# Designing a minibinder against RlpA

How does a small helical protein grip a surface where greasy patches lie beside charged groups? This site on the bacterial endolytic peptidoglycan transglycosylase RlpA is built mostly from loops and mixes aromatic rings, arginines, an aspartate and glycine-rich backbone. A binder has to cover nonpolar surface while finding partners for the polar groups it takes out of water.

Target sequence: MVSKAKLAIIGLAAAGAVGVTLQASTPAEAQSGAASWYGPGFQGRRTANGERFNTHALTAAHRRLPFGARVRVTNTANGRSVVVRINDRGPYVGGRVIDLSQASARAIGMSGVARVRLSRL

Starting minibinder, 64 residues: QPEDEEDVQDFDDAEVAHIRYKARIYRRALRTQKLSPAQREYTEEFVRLAERVVKRHRERQAAA

The predicted pose of the binder on its target:
Amino acid sequence: MVSKAKLAIIGLAAAGAVGVTLQASTPAEAQSGAASWYGPGFQGRRTANGERFNTHALTAAHRRLPFGARVRVTNTANGRSVVVRINDRGPYVGGRVIDLSQASARAIGMSGVARVRLSRL
Amino acid sequence: QPEDEEDVQDFDDAEVAHIRYKARIYRRALRTQKLSPAQREYTEEFVRLAERVVKRHRERQAAA
Repeated sequence: MVSKAKLAIIGLAAAGAVGVTLQASTPAEAQSGAASWYGPGFQGRRTANGERFNTHALTAAHRRLPFGARVRVTNTANGRSVVVRINDRGPYVGGRVIDLSQASARAIGMSGVARVRLSRL
Repeated sequence: QPEDEEDVQDFDDAEVAHIRYKARIYRRALRTQKLSPAQREYTEEFVRLAERVVKRHRERQAAA
């Protein structure tokens, strides 16, 4: 149930299930899409939540998740993941779902844009 | 219809200011730093989008 979707019922053992109608997961915002990462010129500059960007910290920008949210970012090409804290807004470029600090991008083996899956913790 | 311009969603004044700020930093990085091809492409796209966002915001303020 979870989540915010209208959850319904469970009990899929029975055909009338009725509860089948939906489930579940929302997703933990299991959003998928392209990720990129901050260039080196942003170190020490303020992010949207007011803190200073530290390219060595495990942080990221997301359009909608609340500041402070923790998100697991999985690089689908190699299966590596990293948990980041949202401290900034963006990206605003179409098709991108998250911008990672450089440390976060290196933790999942990115060298450029990568496809990722996001799951909120 | 205004929402046909989805790449320039409505942002509040603080958000627009932050987008302008990032664009200024990225514009400088394009001139002064060595960027990989992927970094350069993303940075140029950000700057172009930010310019449209800022222009649209000023137009909406002028129309209010």

All structures and binding effects described here are computed rather than measured. Each candidate is made from the current lead, initially the starting design, and compared with it. Target residues are always labelled as such, and all others belong to the binder.

## 1. Y21L and F46I

Y21, in helix 2, rests against target F42, while F46, in helix 3, meets target Y92. The pair of substitutions is computed to bind much more weakly.

No reliable bound structure emerges. Losing two contacts between aromatic rings is a plausible cause, although their contributions cannot be separated.

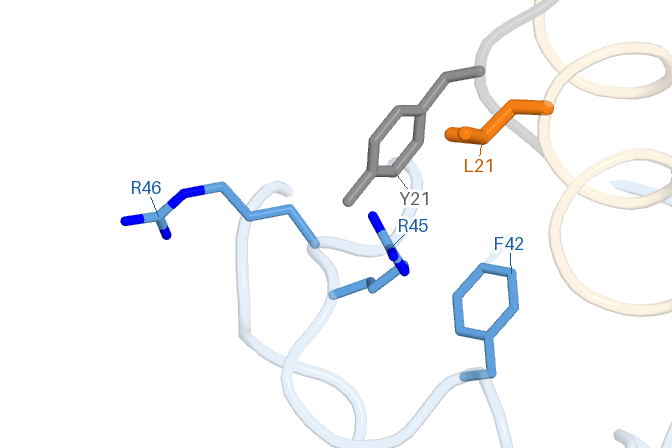
Y21L near target F42, R45 and R46, with the old side chain gray, the new one orange and target residues blue. Throughout, dashed lines are the polar contacts of just the one model drawn; only those that persist from model to model count as bonds in the text.

## 2. F11V, I25D and Y26L

Loop residue F11 lies against target Y92. In helix 2, I25 contacts target F42 and R45, and Y26 grazes target Y38 and G39. With these substitutions, the binder is predicted to rank below the current lead.

Its placement is uncertain. All three changes remove nonpolar surface, and holding aspartate against a phenyl ring may cost more than the nearby arginine repays.

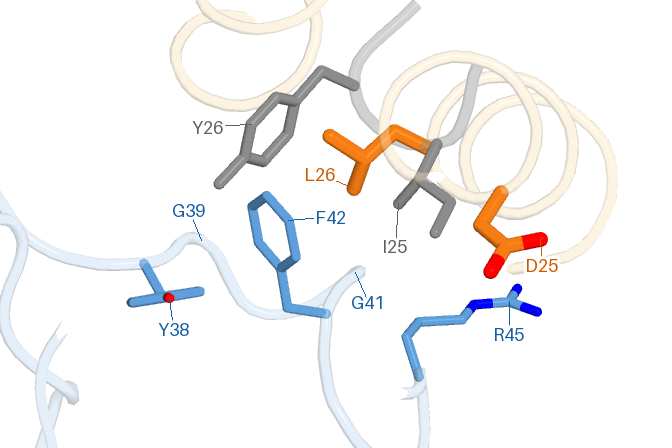
I25D and Y26L beside target Y38, G39, F42 and R45.

## 3. I25E and A38L

I25 covers target F42 and R45, whereas A38, in helix 3, only brushes target G112. The predicted outcome is a large loss of affinity.

The complex cannot be modelled with confidence. A second acid at position 25 again suggests that charge suits this spot poorly, but the bulkier L38 may contribute.

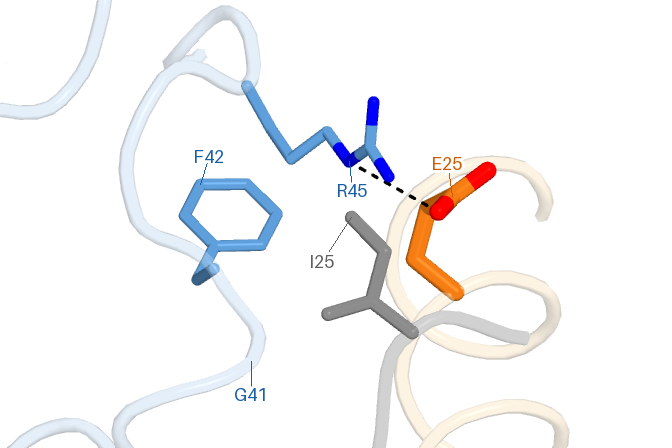
I25E with target G41, F42 and R45.

## 4. P2G, E6D and Y21R

P2 and E6, in helix 1, have no persistent target contact, and Y21 leans on target F42. The expected consequence for complex formation is a loss.

There is no dependable structure to inspect. Arginine removes a ring and may bring positive charge near target R45 and R46, while glycine and aspartate could also loosen helix 1.

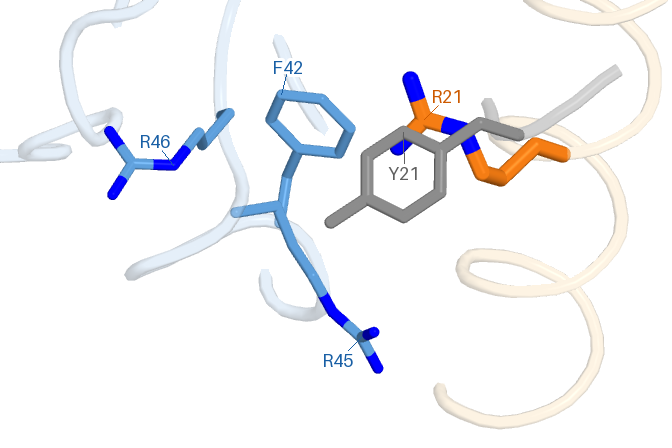
Y21R near target F42, R45 and R46.

## 5. Y21T and Y42F

Y21 touches target F42. The binder's Y42, in helix 3, sits against target S36, R96 and D99, hydrogen-bonding to the last. This candidate is predicted to be a setback.

No clear binding arrangement appears. Threonine is short and a poor helix former, and phenylalanine lacks the bonding hydroxyl, so either change could be responsible.

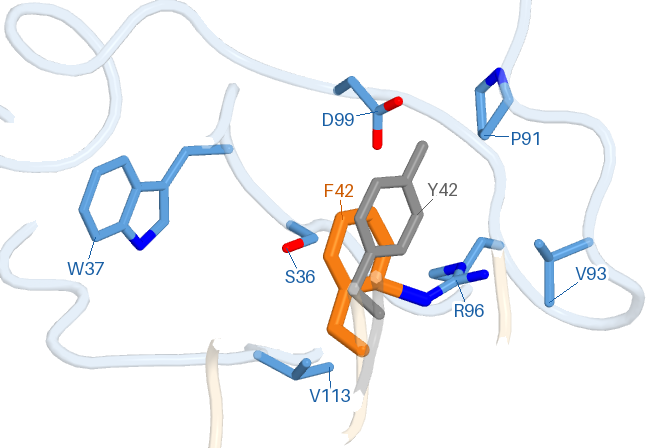
Y42F among target S36, R96 and D99.

## 6. T43S and L49F

Both positions lie in helix 3, where T43 makes no lasting target contact and L49 touches target Y92 and V93. The variant's affinity is estimated to be higher than that of the current lead.

F49 keeps both partners and S43 stays unengaged. Elsewhere, H18 gains a hydrogen bond to target Y92, and Q39 leaves target W37. The larger ring probably covers its patch more fully, though its effect is not isolated. Both substitutions are carried forward.

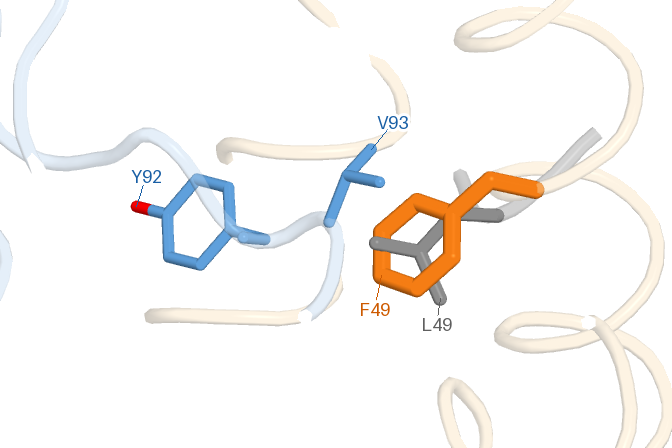
L49F against target Y92 and V93.

## 7. E15T and Y21I

In the current lead's helix 2, E15 forms a salt bridge with target R63 and touches target Y92, while Y21 now hydrogen-bonds to the backbone of target R46. Weaker binding is computed for this pair.

T15 still touches target Y92 but has no salt bridge, and I21 disengages. The bond from H18 to target Y92 also disappears, although Q39 regains target W37. The lost polar interactions likely outweigh that recovered packing.

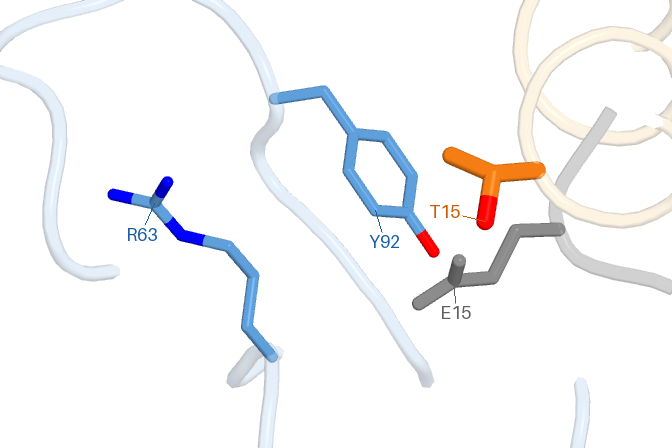
E15T beside target R63 and Y92.

## 8. Q9N, E15N and I25E

Loop residue Q9 skims target R63, E15 pairs with that arginine and contacts target Y92, and I25 meets target F42 and R45. The candidate is expected to rank far below the current lead as a binder.

Its position on the target is unresolved. Neutralizing a salt-bridge partner while charging a packing residue may damage two parts of the interface together.

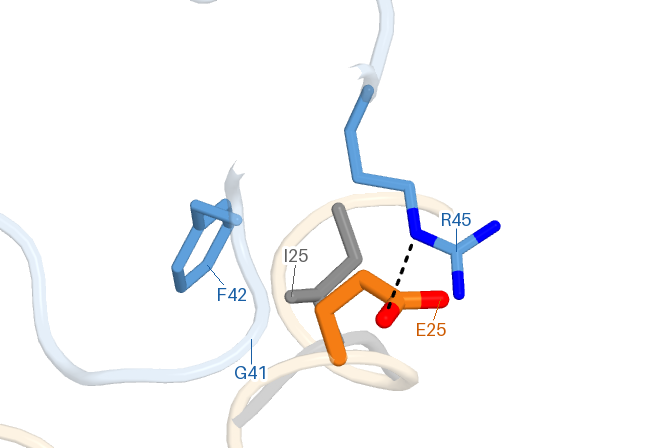
I25E near target G41, F42 and R45.

## 9. K22R and Y42F

K22, in helix 2, lies along target F42, forms a salt bridge with target D88 and hydrogen-bonds to the backbone of target R89. Y42 touches target R96 and bonds to target D99. The prediction is a steep drop in affinity.

No trustworthy complex results. Arginine preserves charge, but its broad, flat tip may not fit where lysine's compact ammonium group does. The accompanying Y42F prevents a firm assignment.

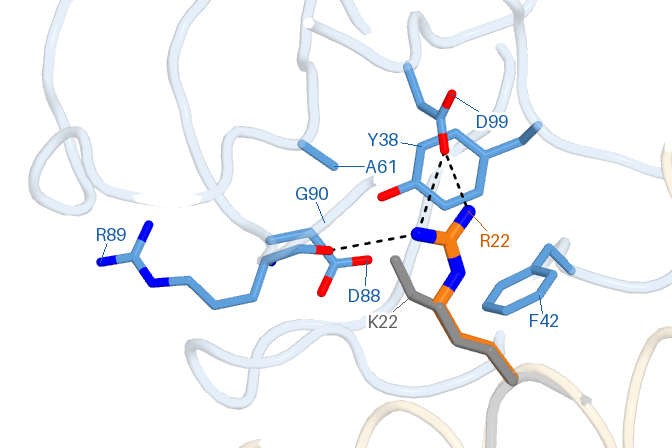
K22R among target F42, D88 and R89.

## 10. D7P and F49Y

D7, in helix 1, makes glancing contact with target V93 and G94, and F49 covers target Y92 and V93. The substitutions make essentially no difference to modelled complex formation.

P7 has no stable contact. Y49 preserves the packing and adds a hydrogen bond to the backbone of target Y92, which perhaps only repays the cost of removing water from the hydroxyl. Neither substitution is kept.

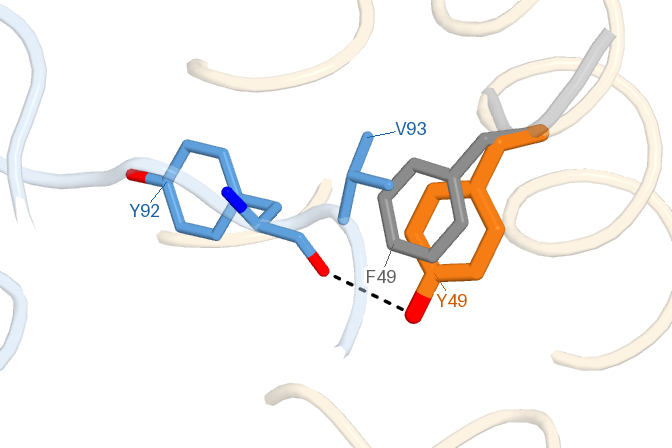
F49Y beside target Y92 and V93.

## 11. K22L, Y26F and Y42F

K22 engages target F42, D88 and R89, Y26 now rests on target F42, and Y42 contacts target R96 and D99. Together, the changes are predicted to be a major setback.

The binding geometry is undetermined. Each substitution removes a polar group. Leucine can supply neither lysine's salt bridge nor its hydrogen bond, making K22L a reasonable but unproven suspect.

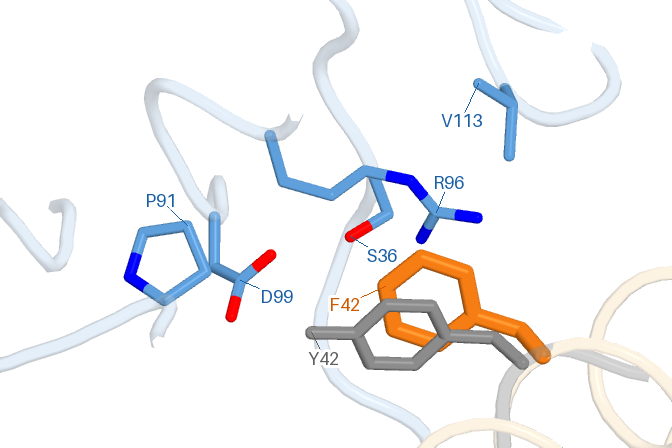
Y42F near target S36, R96 and D99, with the variant laid onto the earlier design's pose.

## 12. H18Y and I25Y

H18, in helix 2, hydrogen-bonds to target D88 and Y92 and touches target R89. I25 sits on target F42 and R45. Affinity is estimated to be far lower than that of the current lead.

No convincing placement is found. Two larger side chains may crowd this helix face, and tyrosine cannot reproduce the geometry of histidine's two ring nitrogens.

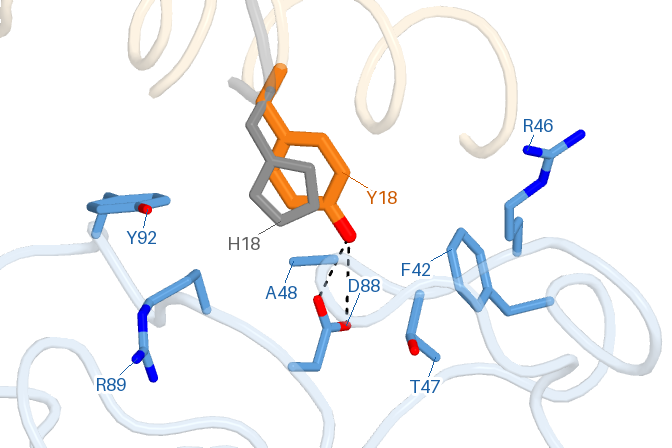
H18Y among target D88, R89 and Y92.

## 13. K34H and F46K

Loop residue K34 has no regular target partner, while F46 lies against target Y92. Binding is computed to weaken.

H34 remains unengaged, K46 sits close to the positive charge of target R96, and H18 loses its bond to target Y92. Exchanging aromatic packing for charge repulsion is the likely explanation.

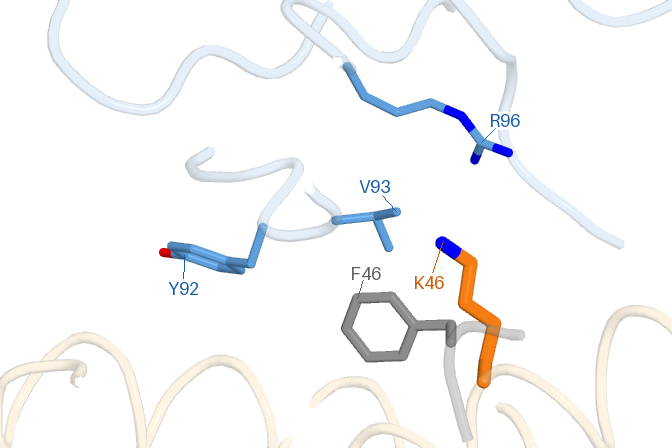
F46K near target Y92, V93 and R96.

## 14. Q9E, A14E and Q33M

Q9 lightly touches target R63, A14 in helix 2 has no sustained contact, and loop residue Q33 rests on target P40. This binder is predicted to rank above the current lead.

E9 forms a salt bridge with target R63, M33 covers target P40 and G41, and E14 finds no steady partner. Both charge pairing and methionine's flexible, nonpolar reach plausibly help. All three substitutions are carried forward.

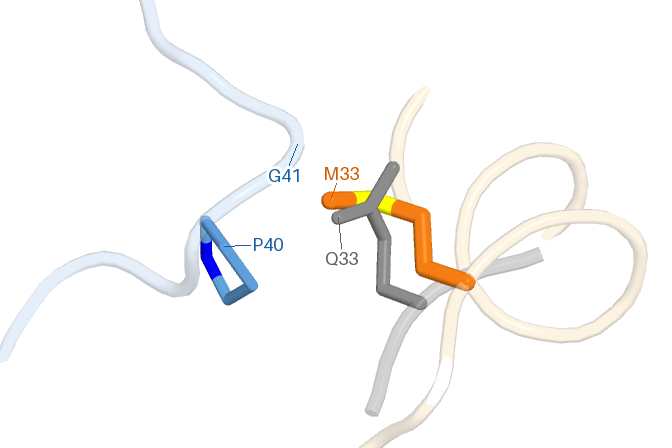
Q33M beside target P40 and G41.

## 15. E5D and Y42M

E5, in helix 1, makes no consistent target contact. Y42 now lies against target S36 and R96, hydrogen-bonding to the latter. The predicted outcome is a gain of affinity.

D5 stays unengaged, and M42 only grazes target W37, Y38 and G39. However, the binder shifts, so that Y26 settles against target G39 and P40 and bonds to the glycine's backbone. Replacing the rigid ring at position 42 may permit this better fit elsewhere, which phenylalanine might not allow. Both substitutions join the current lead.

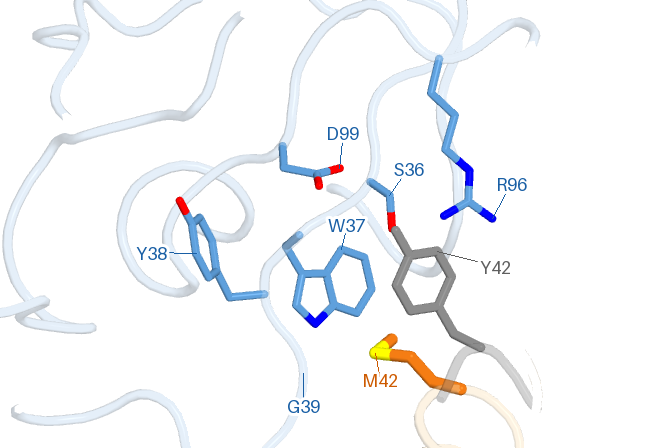
Y42M with target S36, W37, Y38, G39 and R96.

## 16. Y26S and S43I

Y26 covers target G39, P40 and F42 and makes its backbone hydrogen bond, while S43 just reaches target P40. Complex formation is expected to suffer.

S26 retains only a faint contact with target F42. I43 now presses on target P40 and H18 on target A48, but H18 loses its bond to target Y92, I25 leaves target G41, and A29 leaves target P40. Serine is probably too short to replace either the ring or its well-placed hydroxyl.

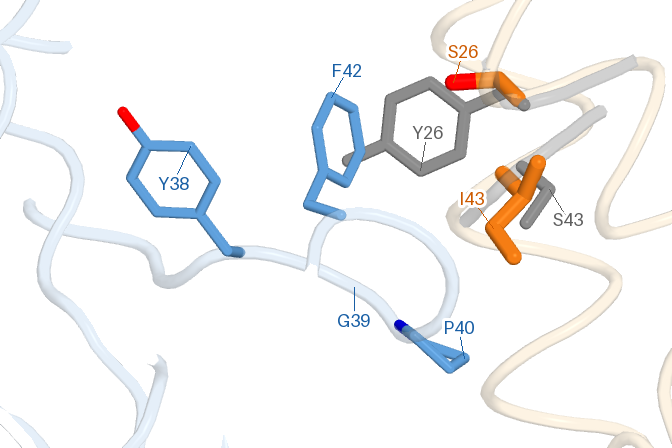
Y26S and S43I near target G39, P40 and F42.

## 17. Y21R and S43N

Y21 hydrogen-bonds to the backbone of target R46, and S43 brushes target P40. The pair is predicted to be a large setback.

R21 keeps the backbone bond, and N43 touches target P40 and bonds to its backbone. Yet H18 loses its bond to target Y92, I25 parts from target G41, and Y26 from target P40. One added bond apparently cannot offset the wider disturbance, although these contacts do not reveal which substitution causes it.

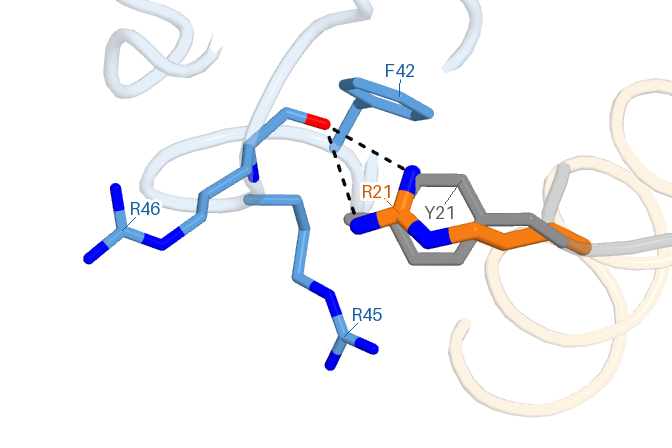
Y21R beside target F42, R45 and R46.

## What this target wants from a binder

The best design overall is candidate 15, which carries E5D, Q9E, A14E, Q33M, Y42M, T43S and L49F. It is predicted to bind far better than the starting design, with a confidently modelled interface.

Final sequence: QPEDDEDVEDFDDEEVAHIRYKARIYRRALRTMKLSPAQREMSEEFVRFAERVVKRHRERQAAA

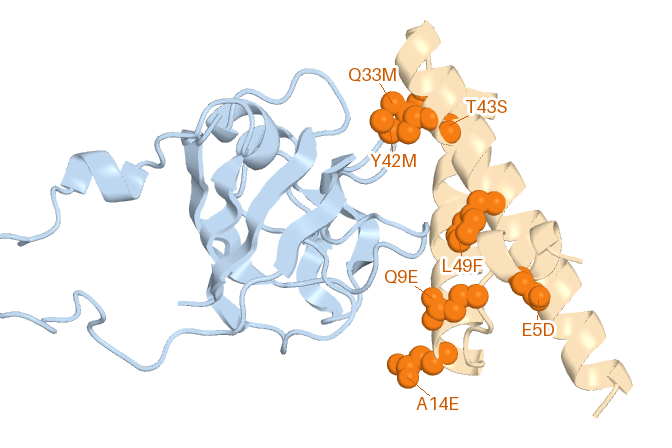
The whole final complex, with the target pale blue, the binder pale orange and side chains that differ from the start as orange spheres.

The predictions favor an interface centered on helix 2. Histidine at 18 bonds to target D88 and Y92, and lysine at 22 joins target F42, D88 and the R89 backbone. Isoleucine at 25 covers target G41, F42 and R45. Tyrosines at 21 and 26 reach the backbones of target R46 and G39, respectively.

Around this center, the favored design places acids at 9 and 15 beside target R63. F11, I19 and an aromatic ring at 49, either phenylalanine or tyrosine, surround target Y92. Target P40 is covered by Y26, A29, M33, L35 and Q39. At 42, flexible methionine appears useful mainly for the fit it allows elsewhere.

The predictions disfavor candidates with acids or tyrosine at 25, lysine at 46, a neutral residue at 15, phenylalanine at 42, or the tested replacements of H18, Y21, K22 and Y26. Because every candidate combines substitutions, these individual preferences remain inferences. Overall, the models favor covering the target's rings and pairing its charges, and they give little reason to add a hydrogen bond at the expense of existing contacts.